# Reading a nanobody interface on a Salinivibrio UPF0102 protein

The target is UPF0102 protein SAMN05444724_1879 from Salinivibrio, or possibly one domain of it. The site spans strands, flanking helices and nearby loops.

Target sequence: MKQPQPRATGQAYEAQACHYLIRHGLAVLDKNAHSRRGEIDLVMQDGSCLVFVEVRFRRGQGFGGAAASITATKQRRLILAAERWMQCHGVKSTQTEFRFDAVTFEGSVEAVNWIQNIVQG

Starting nanobody (VHH): QVQLQESGGGLVQAGGSLRLSCAASGITSGIMYRAWYRQTPGKQRERIAIIIRDGSTYYVDSVKGRFTISRDDAKNTMYLQMNSLIPEDTAVYYCNLNAFIGGGLASFWGRGTQVTVSS

Structure prediction before any mutation:
Amino acid sequence: MKQPQPRATGQAYEAQACHYLIRHGLAVLDKNAHSRRGEIDLVMQDGSCLVFVEVRFRRGQGFGGAAASITATKQRRLILAAERWMQCHGVKSTQTEFRFDAVTFEGSVEAVNWIQNIVQG
Amino acid sequence: QVQLQESGGGLVQAGGSLRLSCAASGITSGIMYRAWYRQTPGKQRERIAIIIRDGSTYYVDSVKGRFTISRDDAKNTMYLQMNSLIPEDTAVYYCNLNAFIGGGLASFWGRGTQVTVSS
Repeated sequence: MKQPQPRATGQAYEAQACHYLIRHGLAVLDKNAHSRRGEIDLVMQDGSCLVFVEVRFRRGQGFGGAAASITATKQRRLILAAERWMQCHGVKSTQTEFRFDAVTFEGSVEAVNWIQNIVQG
Repeated sequence: QVQLQESGGGLVQAGGSLRLSCAASGITSGIMYRAWYRQTPGKQRERIAIIIRDGSTYYVDSVKGRFTISRDDAKNTMYLQMNSLIPEDTAVYYCNLNAFIGGGLASFWGRGTQVTVSS
């Protein structure tokens, strides 16, 4: 009989997402980007492209499906946070390719799904 | 001009240890991360360890627990401590530094140092 995995904290899910993306060739640039309130979960590099990553997880419920839908309000917040991050680090957003991705977990750190380009335009 | 120079490579028996160093010159600001890569003939260069600005480190599974990346900011140098070496670790090891310069990402590379692990 398998023992159940301990329930992971939000920090554990962020760490697992970071490790997962690194295994897929991305480089990590920043975590909980530049603010104590953690405006962006991870900032990554995929070749010449900056990738702003939202980490999502569901606790205690077995609802299926990737958590790919993001409200228009949350999308605007992500875009503004990324622009602030780029400005604070001297990045010219008009000269740098970037995108937004999500890494979702369904009940455990092993149930990972990576969804690229979650914000269009 | 940015220059990276690796040192510390060589021949070592399986189970042994080596420490690689990478001294950087010509850059002190804008650095986002430093990394170690390795390459065997006929294969793509593999990134094996990263250290980011806040000191956090990340490793690929094949070296996790055996290799440790670190840095000394005062000397503008990073290190790779390699323990419990196995023949599969034989490769040319490259240091890599990535920085925002002029509002864009720039990547800099050392010339590489050979590590050979004999059985």

All structures and outcomes here are computed, and none has been checked by experiment. Numbering runs sequentially along each chain and follows no antibody scheme. Every mutation is in the nanobody, and each variant is built on and compared with the baseline, the best design so far.

## The CDR2 face and the CDR3 contact patch

What happens with leucine in place of Ile52 and arginine in place of Tyr58, both in CDR2?

Result: Predicted affinity decreases sharply. In the baseline, Ile52 rests against target Val28 and Lys31, while Tyr58 covers target Cys18, Ile22 and Val28 and hydrogen bonds to Lys31. The variant has no reliable pose, perhaps because a charge suits this nonpolar patch poorly.

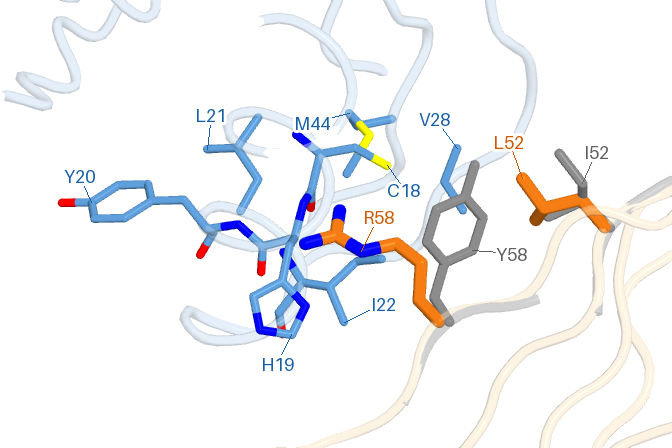
Arginine in place of Tyr58 and leucine in place of Ile52 are overlaid on the earlier pose, with old side chains gray, new ones orange and target residues, including Cys18, Ile22 and Val28, blue. Only one of the repeated predictions is pictured each time, with dashes for its possible hydrogen bonds; some don't hold up in repeat predictions, and the text doesn't count them.

How does the nanobody fare with aspartate in place of Tyr58 and glycine in place of Phe100 in CDR3?

Result: It underperforms badly in silico. Phe100 normally nestles among target Leu50, Trp85, His89 and Val91. Removing aromatic rings from two separate patches probably costs much of the buried surface.

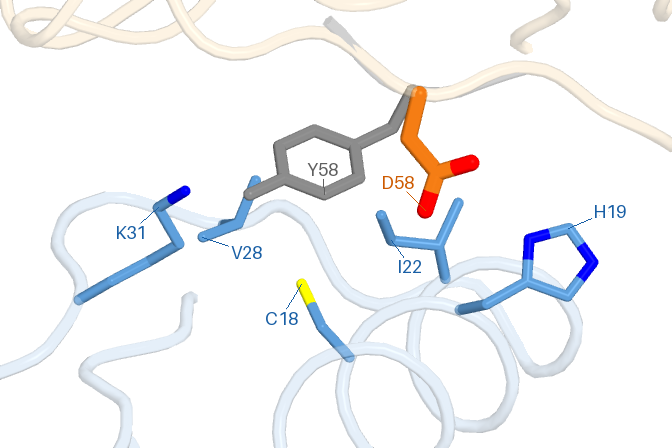
Aspartate in place of Tyr58 is overlaid on the earlier pose near target Cys18, Ile22 and Val28.

What about glycine in place of Ser56 in CDR2, with tryptophan in place of Phe100?

Result: The modelled interface deteriorates greatly, so the starting design remains the baseline. Glycine lacks the hydroxyl with which Ser56 bonds to target Lys31, and the larger indole may crowd the patch around target Trp85.

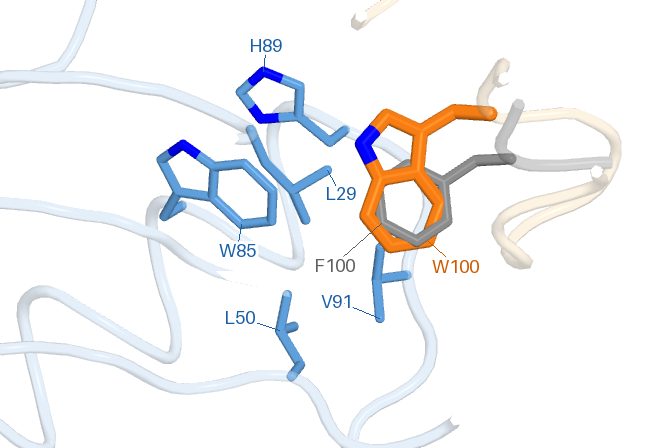
Tryptophan in place of Phe100 appears with target Leu50, Trp85, His89 and Val91.

## CDR1 and the target strand

What follows from leucine in place of Tyr33 in CDR1 and threonine in place of Ile52?

Result: This variant is expected to be a weaker binder and is set aside. Tyr33 lies against target Ala27 and Leu29 and hydrogen bonds to target Gln45. The new contacts are uncertain, but leucine cannot make that bond, and threonine offers target Val28 less nonpolar surface.

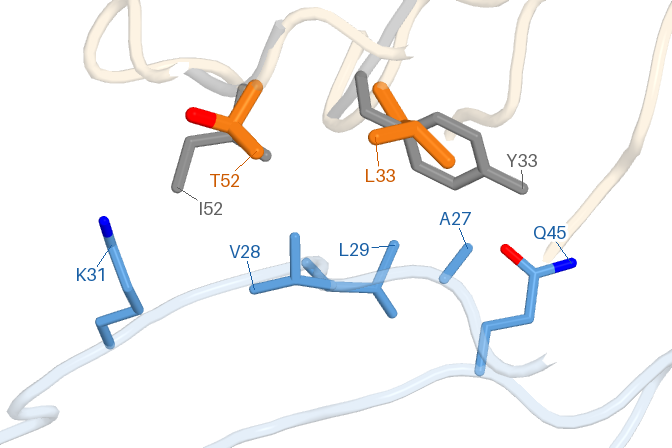
Leucine in place of Tyr33 and threonine in place of Ile52 are shown with target Ala27, Val28, Leu29, Lys31 and Gln45.

And asparagine in place of Tyr33, with serine in place of Gly103 in CDR3?

Result: Predicted affinity increases, and both mutations enter the baseline. Asn33 trades the tyrosine's contacts for a hydrogen bond to the backbone of target Val28, a natural role for a short amide beside a strand. Gly103 had a backbone bond to target Lys92; Ser103 instead leans on that residue and hydrogen bonds to target Gln95 and Thr96.

Elsewhere in CDR3, Asn98 gains a hydrogen bond to target Gln45, and Leu105 gains contact with target Leu29. The two mutations' contributions cannot be separated.

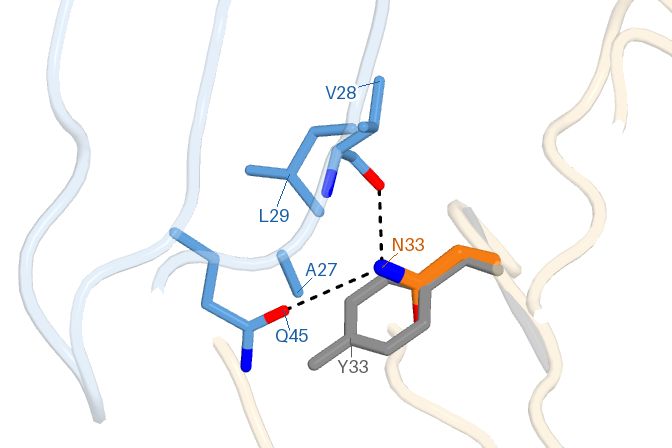
Asparagine in place of Tyr33 is drawn with target Ala27, Val28, Leu29 and Gln45.

## The two helix patches and their borders

How does the interface respond to glutamate in place of Tyr58 and histidine in place of Asn98?

Result: The variant is far inferior by the score. In this baseline Tyr58 still covers target Cys18, Ile22 and Val28, though without its bond to Lys31. A carboxylate is probably costly to bury there, and histidine may disrupt Asn98's bond to target Gln45.

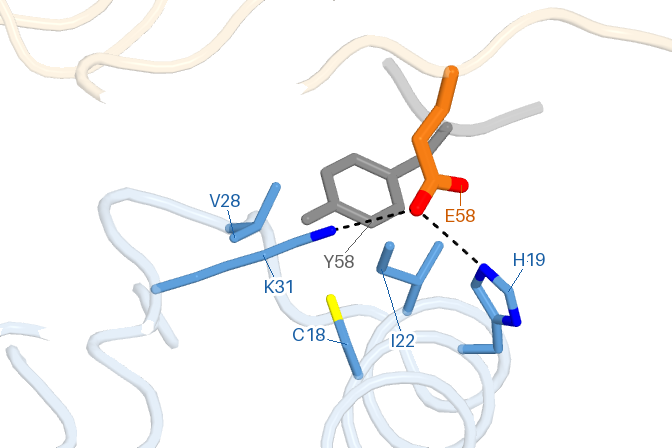
Glutamate in place of Tyr58 appears with target Cys18, Ile22 and Val28.

What comes of proline in place of Ile50 in CDR2 and lysine in place of Tyr58?

Result: A much weaker binder is expected, with no dependable placement on the target. Ile50 contacts target Ala27, and proline may distort the nanobody's backbone there. Lysine again brings charge to a nonpolar patch.

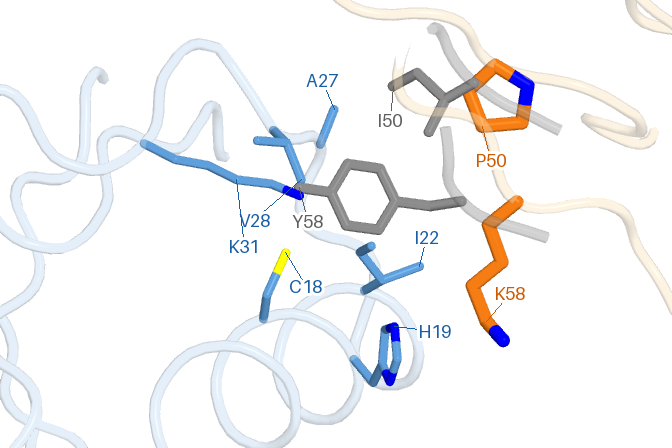
Proline in place of Ile50 and lysine in place of Tyr58 are shown with target Cys18, Ile22, Ala27 and Val28.

What if CDR3 carries tyrosine in place of Phe100 and histidine in place of Ser103?

Result: The modelled interface deteriorates severely. The added hydroxyl may lack a partner near target Leu50 and Val91, while histidine may be too bulky to preserve serine's bonds to target Gln95 and Thr96.

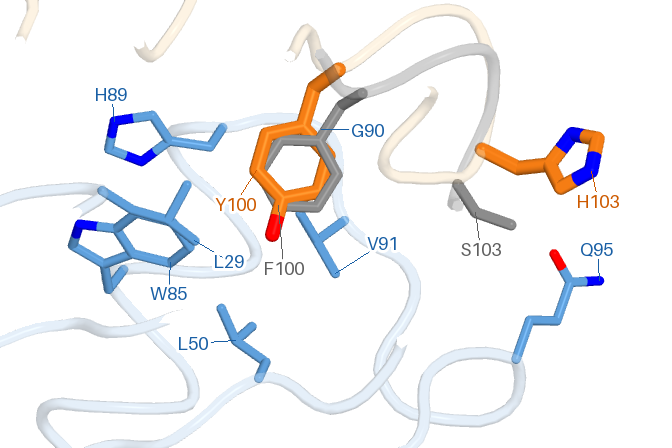
Tyrosine in place of Phe100 and histidine in place of Ser103 appear with target Trp85, His89, Val91 and Gln95.

What is the effect of asparagine in place of Tyr58 and threonine in place of Asn98?

Result: Predicted affinity decreases steeply. A small polar amide is unlikely to cover target Cys18, Ile22 and Val28 as the ring does, and threonine may not reach target Gln45.

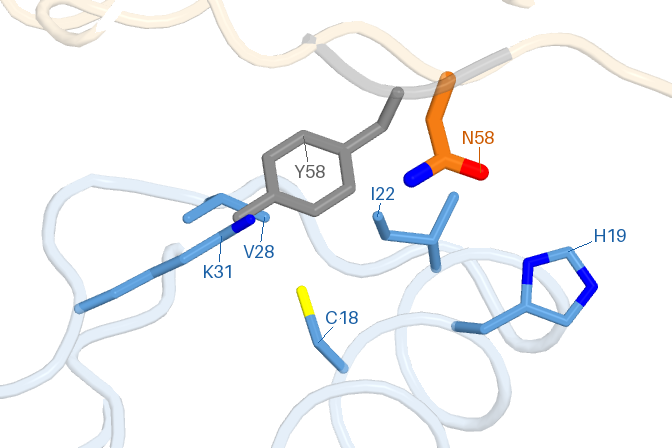
Asparagine in place of Tyr58 is drawn with target Cys18, Ile22 and Val28.

How about valine in place of Ser56 and phenylalanine in place of Tyr58?

Result: The variant underperforms by a wide margin in silico. The ring survives, but both positions lose a hydroxyl, including the one Ser56 offers target Lys31. Either loss, or valine's branching, could be responsible; a ring at position 58 is evidently no guarantee.

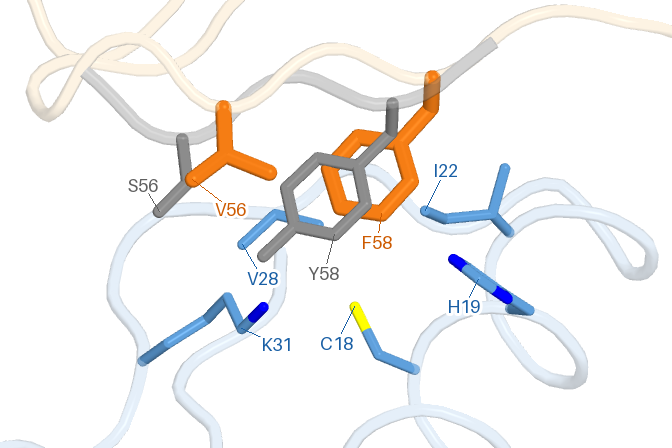
Valine in place of Ser56 and phenylalanine in place of Tyr58 are shown with target Cys18, Ile22, Val28 and Lys31.

What happens with leucine in place of Tyr58 and aspartate in place of Gly102 in CDR3?

Result: By the score, this pair is greatly inferior. Leucine is nonpolar but lacks the flat face that tyrosine presents to the target. Gly102 only grazes target Gly90, yet its flexibility may matter to the shape of CDR3.

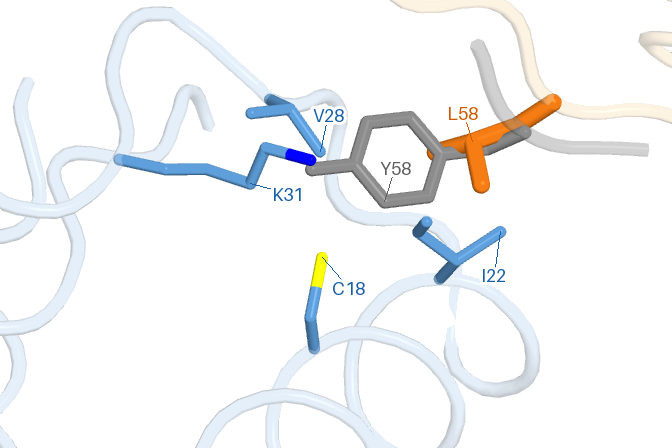
Leucine in place of Tyr58 appears with target Cys18, Ile22, Val28 and Lys31.

What do leucine in place of Ile52 and methionine in place of Phe100 do together?

Result: Predicted affinity decreases greatly, although both positions stay hydrophobic. Shape may matter against target Val28 or around target Trp85. Leucine at position 52 also featured in an earlier large loss, so methionine need not be the cause.

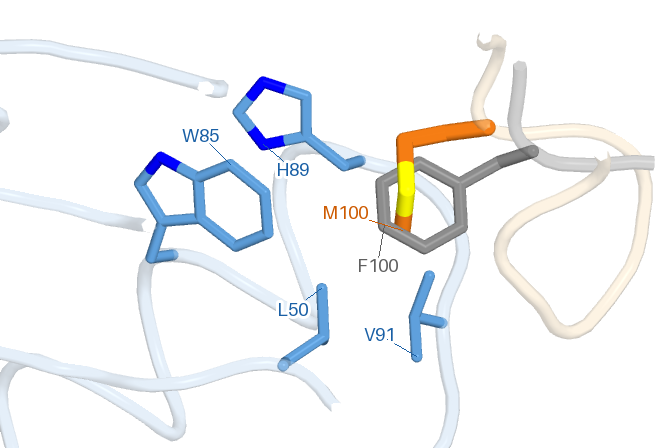
Methionine in place of Phe100 is drawn with target Leu50, Trp85, His89 and Val91.

And methionine in place of Tyr58, with leucine in place of Gly102?

Result: This is expected to be a far weaker binder, leaving Asn33 and Ser103 as the baseline's only mutations. Flexible methionine may cover target Ile22 and its neighbours less well than a ring, and leucine may crowd the loop near target Gly90.

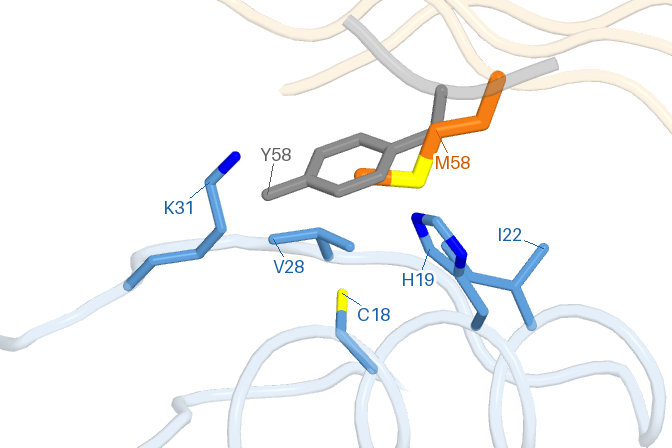
Methionine in place of Tyr58 appears with target Cys18, Ile22 and Val28.

## The loops around target His89 and Lys31

How does CDR3 respond to isoleucine in place of Phe100 and valine in place of Ile101?

Result: The variant outperforms the baseline in silico and replaces it. Ile100 keeps contact with target His89 and Val91 but loses Leu50 and Trp85, and neither residue at position 101 steadily touches the target. Nanobody Ser103 gains a backbone-to-backbone bond with target Lys92. The loop may settle differently, but the contacts do not clearly explain the gain.

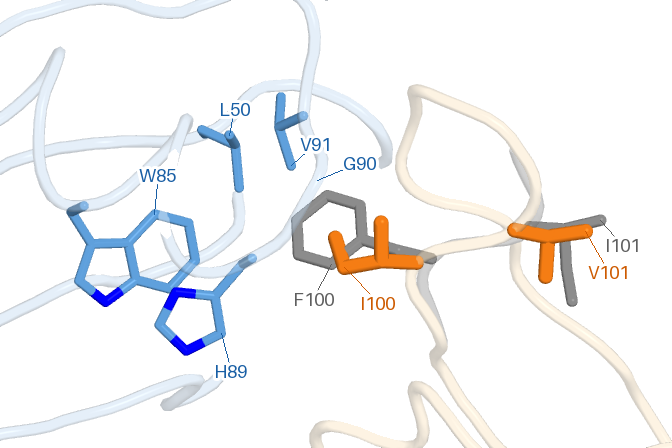
Isoleucine in place of Phe100 and valine in place of Ile101 are shown with target Leu50, Trp85, His89 and Val91.

What about valine in place of Met32 in CDR1 and tryptophan in place of Asp54 in CDR2?

Result: The modelled interface deteriorates sharply, and neither mutation is kept. Met32 reaches target Leu29, Trp85 and His89, a span probably too long for valine. Asp54 only brushes target Lys31, but tryptophan adds bulk and removes a complementary charge.

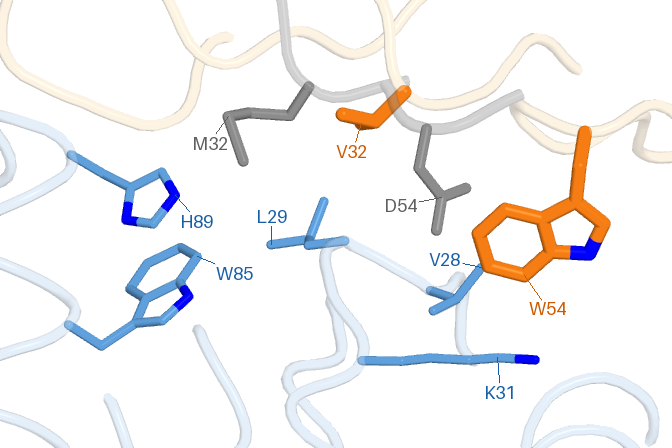
Valine in place of Met32 and tryptophan in place of Asp54 appear with target Leu29, Lys31, Trp85 and His89.

What follows from asparagine in place of Arg53 in CDR2 and phenylalanine in place of Ile100?

Result: The modelled interface improves, giving a new baseline. Arg53 had slight contact with target His89, whereas Asn53 has no steady partner. The ring at position 100 regains target Leu50 and Trp85, which plausibly helps, though its effect is not isolated.

Nanobody Ser103 shifts too. It now rests against target Val91 and Gln95 instead of Lys92, loses its hydrogen bond to Gln95, and bonds to the backbone of Lys92 through its side chain instead of its own backbone.

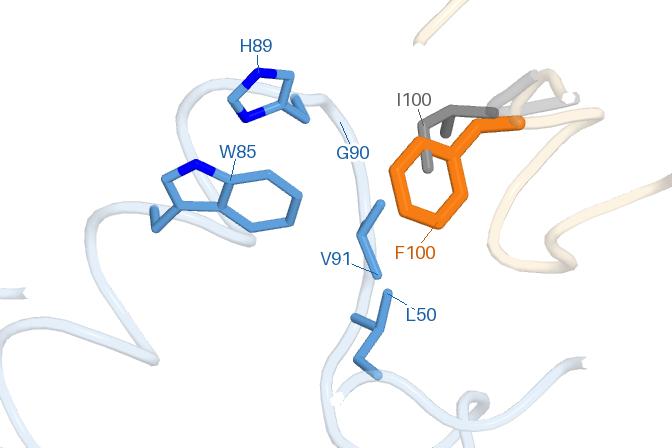
Phenylalanine in place of Ile100 is drawn with target Leu50, Trp85, His89 and Val91.

What comes of histidine in place of Tyr58 and alanine in place of Gly102?

Result: Predicted affinity decreases markedly, and the baseline stands. The smaller, more polar ring may suit target Cys18, Ile22 and Val28 poorly, and alanine may hinder the loop where Gly102 skims target Gly90 and Val91.

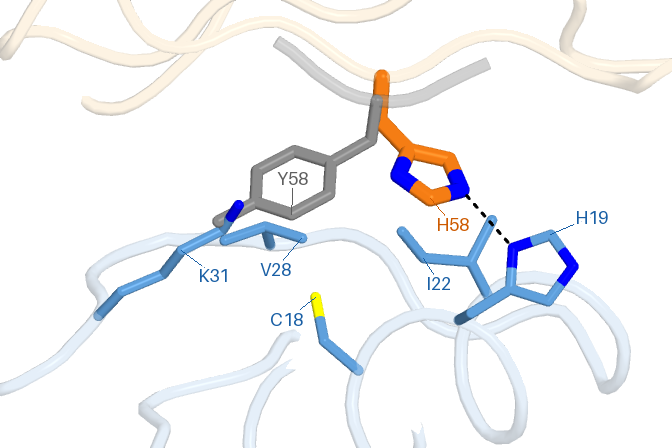
Histidine in place of Tyr58 appears with target Cys18, Ile22 and Val28.

## The interface as a whole

The best design has asparagine in place of both Tyr33 and Arg53, valine in place of Ile101 and serine in place of Gly103. It far outperforms the start in silico, and its interface is predicted with moderate confidence. None of the rejected variants has a trustworthy pose, so their explanations are inferences from baseline contacts.

Final sequence: QVQLQESGGGLVQAGGSLRLSCAASGITSGIMNRAWYRQTPGKQRERIAIIINDGSTYYVDSVKGRFTISRDDAKNTMYLQMNSLIPEDTAVYYCNLNAFVGSGLASFWGRGTQVTVSS

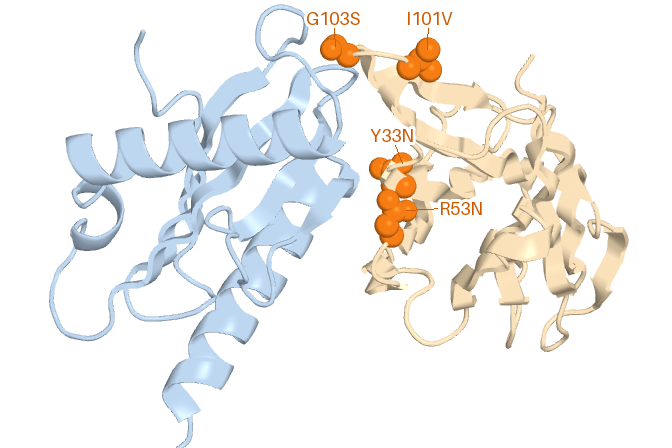
The final complex shows the target in pale blue and the nanobody in pale orange, with side chains that differ from the start as orange spheres.

The predictions favor nonpolar cover on two patches. Nanobody Tyr58 covers target Cys18, Ile22 and Val28, with Ile52 of CDR2 along the adjoining strand, while nanobody Met32 and Phe100 meet target Trp85 and His89. Position 100 also accepts isoleucine, at least alongside Val101.

Around these patches, the predictions favor short polar side chains. Nanobody Asn33 bonds to the backbone of target Val28 and, like Asn98 in CDR3, to target Gln45. Nanobody Asp54 and Ser56 engage target Lys31 by a salt bridge and a hydrogen bond, and nanobody Ser103 bonds to the target loop at Lys92 and Thr96. Framework Arg47 bonds to the backbone of target Leu26, and Leu105 of CDR3 lies against target Leu29 and Gln45.

The predictions disfavor replacing nanobody Tyr58, Ile52, Ser56 or Asn98, or adding a side chain at Gly102. Because the mutations always come in pairs, these cautions rest on recurring patterns, and the best supported is to keep tyrosine at position 58.